# Designing a helical minibinder against an Aquimarina RimI-like enzyme

This site posed the problem of covering a small greasy patch ringed by charges. Exposed valine and isoleucine side chains lay among glutamates, lysines and open backbone groups, all of which a binder would have to compete with water to reach. The target was the ribosomal protein S18 acetylase RimI-like enzyme from Aquimarina, possibly just one domain of it.

Target sequence: MRKEIIVEANVNDAEEITSLTKISKAFWGYDDEQIKKWEKDLTITKEYIIKNEVYKMTSDDIIKGYYSYIEKEGSVVELDNIFLHPSSIGKGYGSVLMNDFLKKIQESNFEKVRLYAEPKAEKFYIKFGFKTVGKIESSIPNRFLPVMELAIK

Starting binder, 72 residues: SDEVIEEIEKMIKIIYEMVKKSKNENYRERFEVASEFFEDIKEAEENGEDPEDEIELLIEAIFALLKRLQRQ

Predicted starting complex, target first:
């Protein structure tokens, strides 16, 4: 019987997590040229995993999704990444990852979560109580990312 | 400087023993990467390069590892 579990990522997961990130971005409709331009931003290094908090969802030792967050000043945490392999979309696993993240943050002393949403995913975050508080221009000219926040406690 | 390198080496030795006692494979792997950062620092100094960025990366890795060791 296959079960999905969420555990902290290993530093040696860096390549698999990077590959999953790129595959997910391609599924969202970004072409190979744009993904290549984002190479540095989409690469999850061993240094990133060591410095920050990265959690993977696995099934049969295969990473099906992950999230990562970065501690910021002022009791703020940034949800930096949350990605599913395309084969795992539509099965409720995005909510599983988000709920796992929020449980960890609610058990902490952080007061606020901030993220910069993929525009097509804004409704997903609203479902969890995030509010859009602004916009920021992305690396693509005239494309804006919602800035979303969730107050904790 | 040589004094900063010596202090870092002392910290690394202490953390190594803590990681061994933990018997946690993820912590051991994180320690190995931190050790590679330290080798990079020594290599930069041998090549006459400024290791300041590498030192900062190592210190961050050590503190992140210590944070995890304290979660137990």

All structures and outcomes here came from computer prediction, not laboratory measurement. Each variant was built on and compared with the current lead, initially the starting binder. Mutations always refer to the binder, which faced the site with its second and third helices.

## The acidic edge and its surroundings

The first variant had aspartate in place of Asn26, which lay against target Asn10, and lysine in place of Arg30, which paired with target Glu8 and hydrogen-bonded to the Ala9 and Ile49 backbone. Its predicted grip was about the same, so the lead stayed. Lys30 kept the Ala9 bond and lay across target Val11, Ile49 and Ile50, while Asp26 sat near the like-charged Glu8. A gain and a penalty may have cancelled.

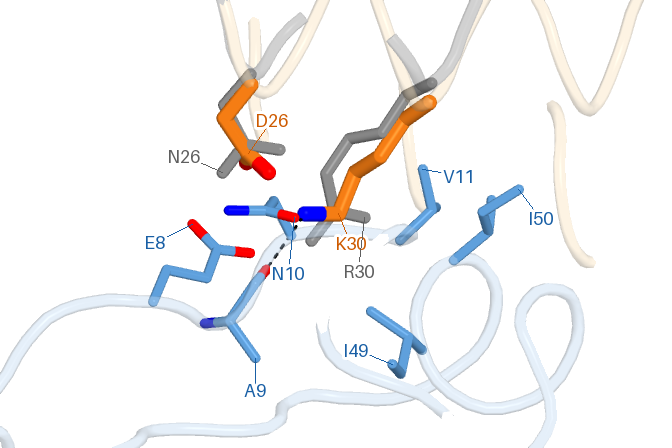
Lysine for Arg30 and aspartate for Asn26 near target Glu8, Asn10 and Ile50, with old side chains gray, new ones orange and target residues blue. Here and below, any dashes link polar atoms that lie close in one sampled model; some don't hold up in repeat predictions, and the text doesn't count them.

The next variant put valine in place of Arg30, glutamate in place of Leu57, glutamine in place of Arg68 and tyrosine in place of Arg71. Leu57 had touched target Glu47, and the arginines had paired with target Glu8, Glu53 or both. The modelled interaction was undermined. No reliable placement emerged, plausibly because so much positive charge was removed opposite an acidic surface.

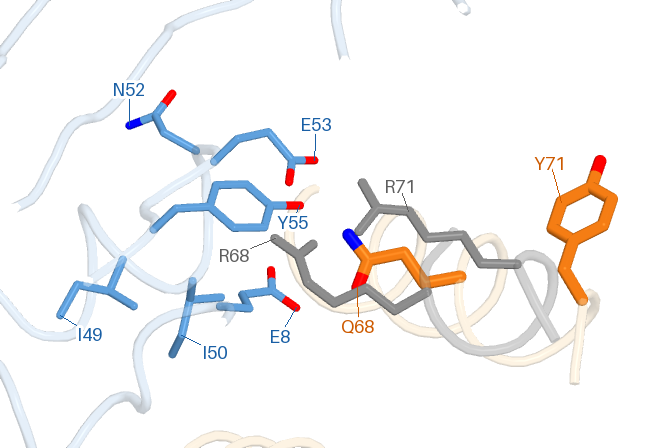
Glutamine for Arg68 and tyrosine for Arg71, overlaid on the earlier pose near target Glu8 and Glu53.

Methionine in place of Phe37, which had no consistent target contact, was likely a setback. The binding position became uncertain, and the contacts did not explain why.

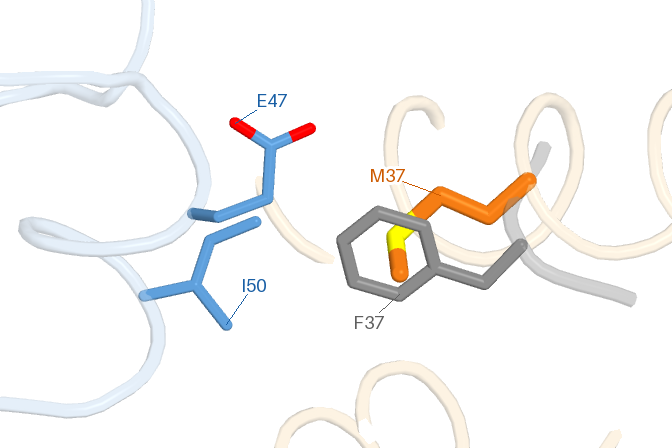
Methionine for Phe37 near target Glu47 and Ile50.

Binder Arg68 bridged target Glu8 and Glu53 and hydrogen-bonded to the Asn52 backbone. With lysine in its place, the binder was predicted to grip worse. The model could not dock it convincingly. In this setting, arginine's broad guanidinium group may have been needed to reach those partners together.

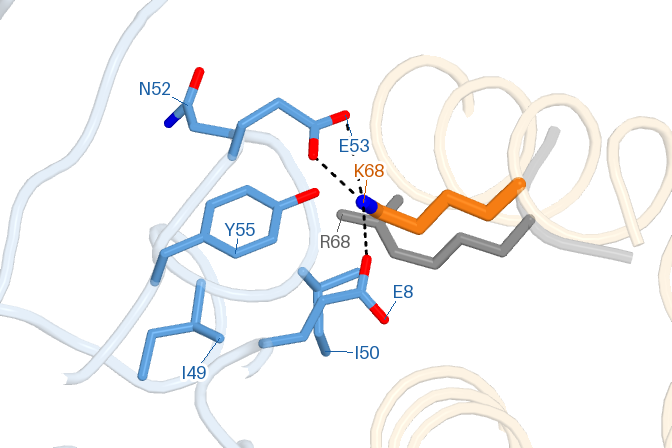
Lysine for Arg68 near target Glu8, Asn52 and Glu53.

Once glutamate stood in place of Arg30, the partner of target Glu8, the computed interaction weakened. No dependable pose remained. An acid would probably repel Glu8, and it could not donate hydrogen bonds to the backbone.

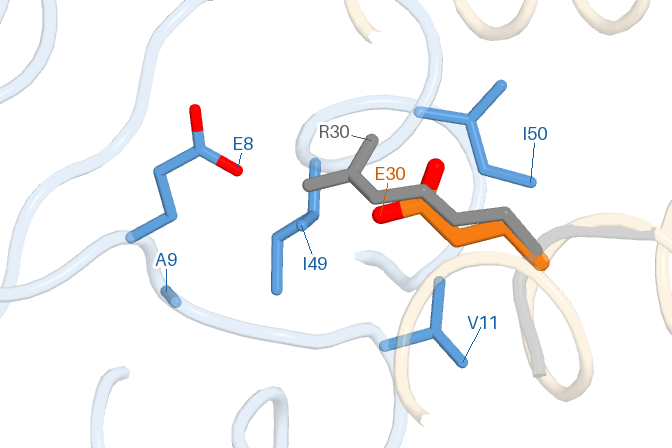
Glutamate for Arg30 near target Glu8, Ala9 and Ile49.

Another variant combined aspartate in place of both Asn26 and Glu29, threonine in place of Ile41, and lysine in place of Arg68. Asn26 and, faintly, Glu29 had met target Asn10, Ile41 had no lasting contact, and Arg68 had bridged the target glutamates. The combination was likely a step back. Its placement was unresolved, as with Lys68 alone, so the other mutations could not be judged.

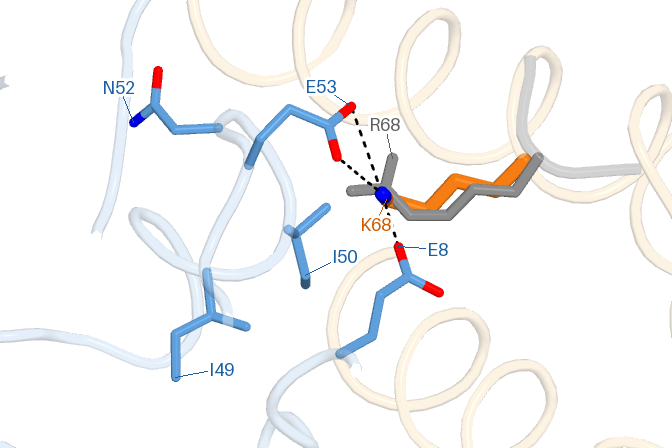
Lysine for Arg68 beside target Glu8, Ile50 and Glu53.

With glycine in place of Ala61, which grazed target Ile50, and phenylalanine in place of Arg71, which paired with target Glu53, the predicted hold was poorer. The complex was ill-defined. Either the lost charge or glycine's loosening of the helix could have been responsible.

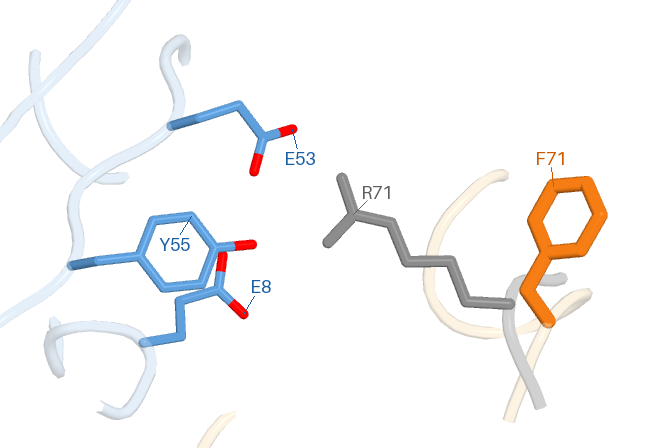
Phenylalanine for Arg71, overlaid on the earlier pose near target Glu8, Glu53 and Tyr55.

## The Asn10 loop and the Ile50 helix

The following variant had aspartate in place of Glu29, glutamate in place of Leu57, and lysine in place of both Arg30 and Arg68. The old residues had skimmed target Asn10, touched Glu47 and formed salt bridges around Glu8, respectively. The modelled interaction was greatly strengthened, and this became the current lead.

Binder Asp29 hydrogen-bonded to target Asn10, Lys30 covered the target's hydrophobic patch, and Glu57 paired with target Lys51 despite nearby Glu47. Binder Lys68 bonded to the target's Ile50 and Asn52 backbone, and the unchanged Tyr27 reached target Glu8. No single mutation could be credited, but Lys68, unfavorable alone, evidently depended on its context.

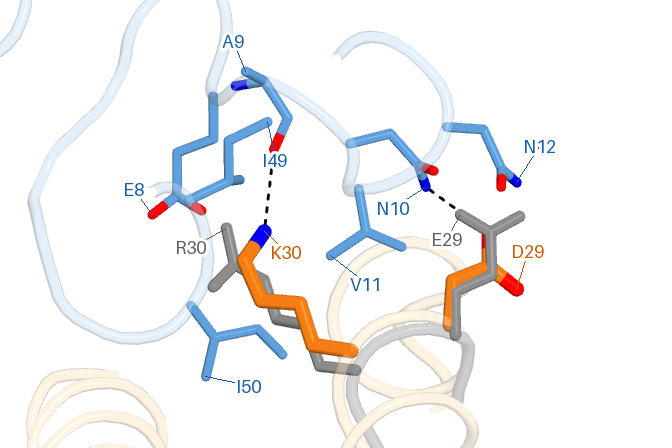
Lysine for Arg30 and aspartate for Glu29 near target Ala9, Asn10, Val11 and Ile50.

In this lead, binder Asn26 bonded to the backbone of target Glu8 and Ala9, while Glu57 paired with target Lys51. Aspartate in place of each was likely a setback. Asp57 kept the salt bridge, but Asp26 exchanged the backbone bonds for one to target Asn10, which may have been the costlier change.

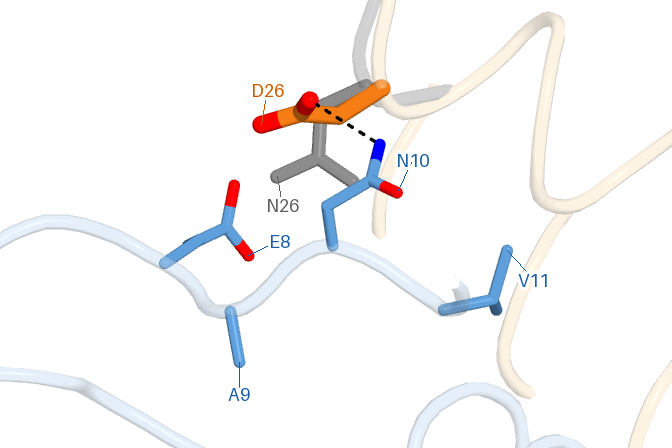
Aspartate for Asn26 near target Glu8, Ala9 and Asn10.

Binder Ala61 only brushed target Ile50 and Lys51. With methionine in its place, the binder was predicted to grip far better, and it took over as the current lead. Met61 nestled against target Glu47, Ile50 and Lys51. Its long, flexible side chain probably filled a gap, burying the isoleucine and the carbon stems of its charged neighbors.

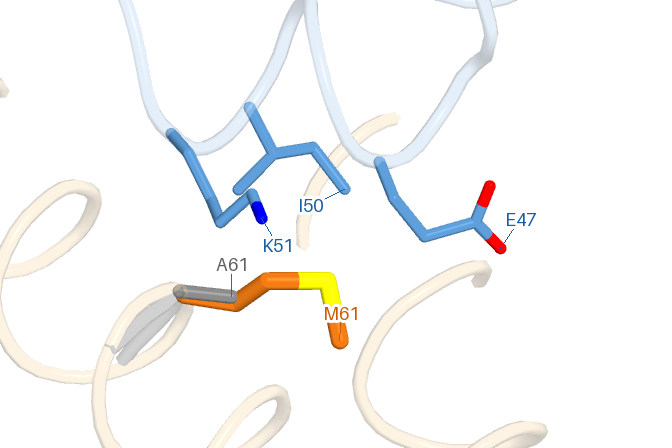
Methionine for Ala61 against target Glu47, Ile50 and Lys51.

Next came isoleucine in place of Asp29, phenylalanine in place of Met61, tyrosine in place of Ala64 and lysine in place of Arg71. These positions had engaged, in order, target Asn10, the Ile50 patch, Lys51, and the Glu8 and Glu53 pair. The computed interaction was severely undermined. No trustworthy pose was found. Rigid rings may have crowded the target helix, although the altered polar contacts could also have mattered.

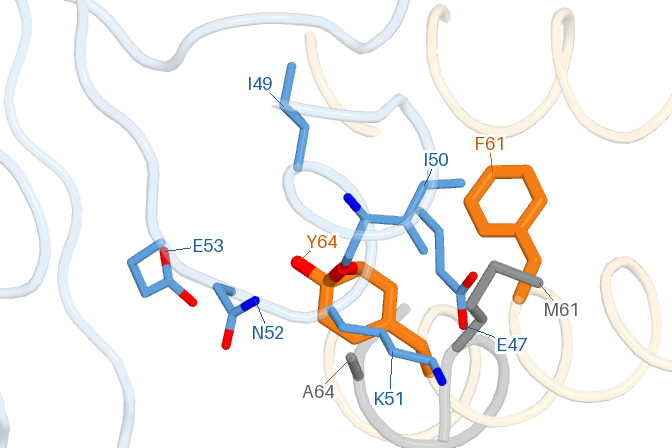
Tyrosine for Ala64 and phenylalanine for Met61 near target Glu47, Ile50 and Lys51.

A further variant carried isoleucine in place of Val33, leucine in place of Ala34, alanine in place of Glu60 and glutamate in place of Lys67. Val33 had covered target Val11, Lys46 and Ile50, with Ala34 at the fringe, while Glu60 and Lys67 had paired with target Lys51 and Glu71. This was likely a major setback. The larger hydrophobic residues found no new partners, Ala60 lost its salt bridge, and Glu67 faced the like-charged Glu71. That repulsion was a plausible contributor.

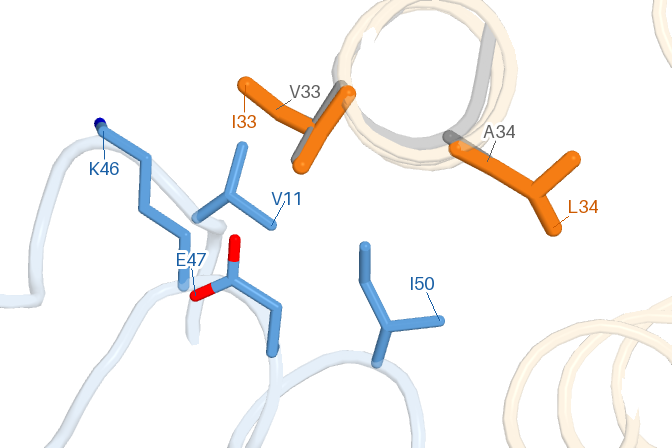
Isoleucine for Val33 and leucine for Ala34 near target Val11, Lys46 and Ile50.

## Lys51 and the polar rim

Binder Glu60 formed a salt bridge with target Lys51, which Ala64 also touched. With glutamine in place of Glu60 and glycine in place of Ala64, the predicted grip improved, giving a new current lead. Gln60 still leaned on Lys51, while Gly64 made little contact. Binder Lys68 gained a salt bridge to target Glu53, and Arg71 a hydrogen bond to target Tyr55. Removing the methyl group may have let the helix settle differently, but neither mutation was tested alone.

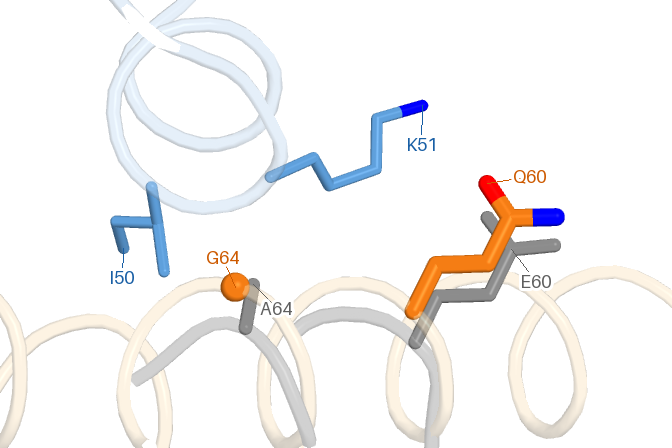
Glutamine for Glu60 and glycine for Ala64 near target Ile50 and Lys51.

Once asparagine was put in place of Glu57, which touched target Glu47 and paired with Lys51, the modelled interaction was preserved, and the lead was retained. Asn57 hydrogen-bonded to Lys51, suggesting that a neutral polar partner sufficed.

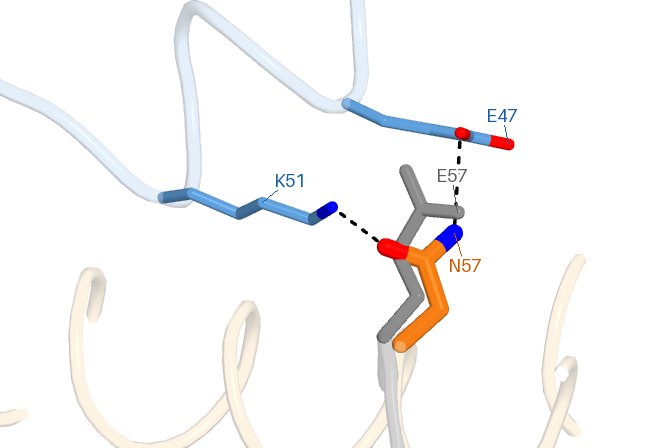
Asparagine for Glu57 near target Glu47 and Lys51.

Aspartate in place of Asn26, the hydrogen-bond partner of the target's Glu8 and Ala9 backbone, was then tried alone. It was likely a change for the worse. Asp26 again bonded to target Asn10 instead, and binder Lys30 lost touch with target Ile49. The amide probably mattered because it could donate hydrogen bonds, which a carboxylate cannot.

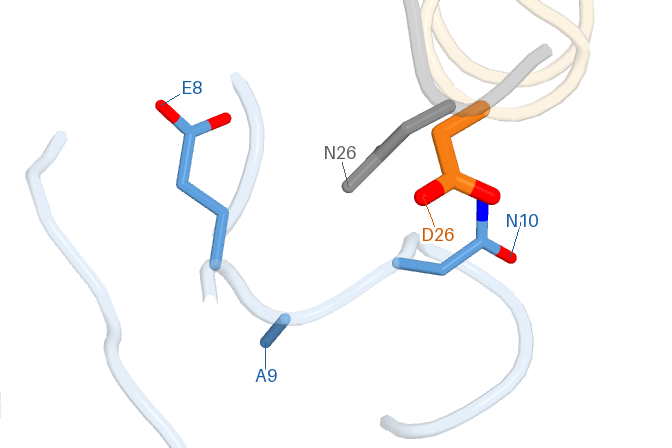
Aspartate for Asn26 beside target Glu8, Ala9 and Asn10.

With glutamine in place of Asp29, which bonded to target Asn10, and arginine in place of Lys67, which paired with target Glu71, the expected grip was about the same. The lead stood. Gln29 largely let go of the loop, while Arg67 kept Glu71 and added target Glu53 and the Lys51 backbone, perhaps in compensation.

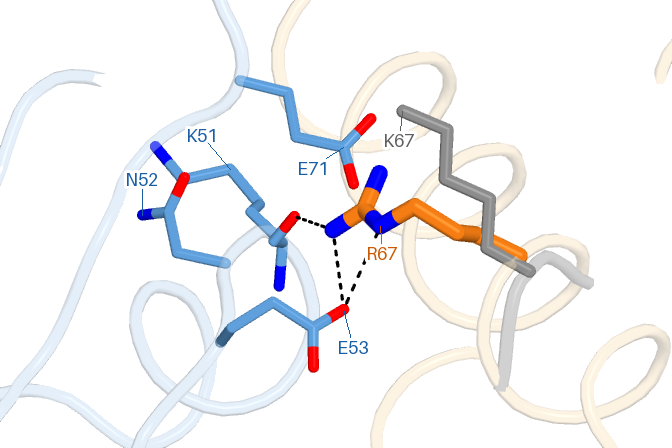
Arginine for Lys67 near target Lys51, Glu53 and Glu71.

## Around the hydrophobic patch

Another variant had arginine in place of Val33, valine in place of both Ala34 and Phe37, and lysine in place of Gln60. Val33 had covered the patch, Ala34 had grazed target Ile50, Phe37 now touched target Glu47, and Gln60 had rested on target Lys51. The predicted interaction held level, and the lead was kept. Arg33 gave up target Val11 but paired with Glu47, from which Val37 withdrew. Val34 met Ile50, and Lys60 stayed against Lys51. These trades apparently balanced.

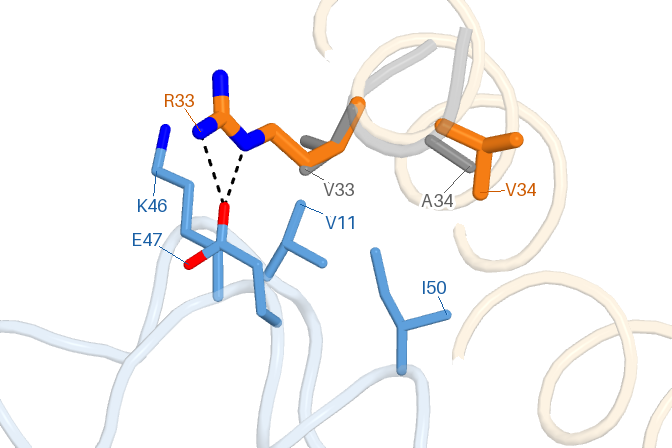
Arginine for Val33 and valine for Ala34 near target Val11, Glu47 and Ile50.

Arginine in place of both Glu25 and Lys68 was combined with valine in place of Glu57 and phenylalanine in place of Leu65. Glu25 and Leu65 had lightly touched target Asn10 and Ile50, while Glu57 and Lys68 had paired with target Lys51 and Glu53. The set was likely a large setback. Arg68 added contacts around target Asn52 and Phe65 reached Ile50, but Arg25 found no partner and Val57 lost Lys51. Binder Tyr27 also released target Glu8, and Asn26 lost its bond to target Ala9. The added bulk may have shifted the binder off that edge.

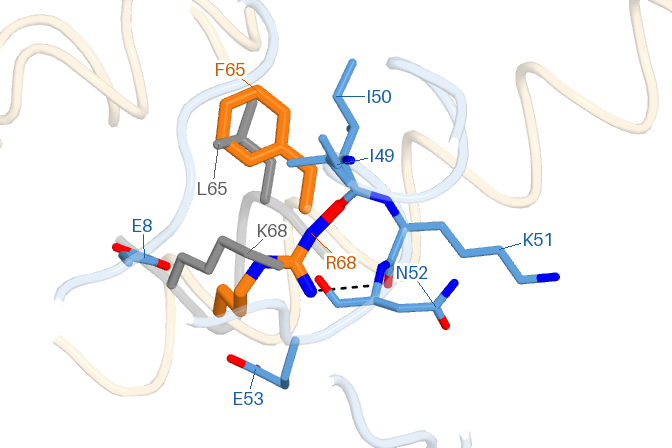
Arginine for Lys68 and phenylalanine for Leu65 near target Glu8, Ile50, Asn52 and Glu53.

## The resulting interface

The best design was the lead that introduced Gln60 and Gly64, carrying forward Asp29, Lys30, Glu57, Met61 and Lys68. It had a confidently modelled interface and was predicted to bind far better than the start.

Final sequence: SDEVIEEIEKMIKIIYEMVKKSKNENYRDKFEVASEFFEDIKEAEENGEDPEDEIEELIQMIFGLLKKLQRQ

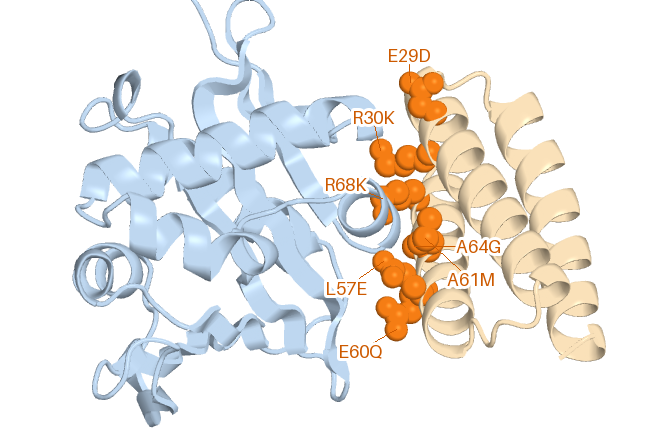
The final complex, with the target pale blue, the binder pale orange and side chains that differ from the start shown as orange spheres.

The predictions favored covering target Ile50 and its neighbors with flexible methionine at binder position 61, supported by Val33 and the stem of Lys30. Along target Glu8 to Asn10, they favored the hydrogen-bond donors Asn26, Tyr27 and Lys30, accompanied by Asp29. Target Lys51 was suited by glutamate or asparagine at binder position 57, with Gln60 and a small residue at 64 alongside. Basic residues at binder positions 67, 68 and 71 matched the target's Glu8, Glu53 and Glu71, with the choice of lysine or arginine depending on context.

The predictions argued most directly against acids at binder positions 26 and 30, and against methionine at 37. On the weaker evidence of combined mutations, they also disfavored an acid at 67, loss of the charge at 71, and aromatic rings at 61, 64 or 65.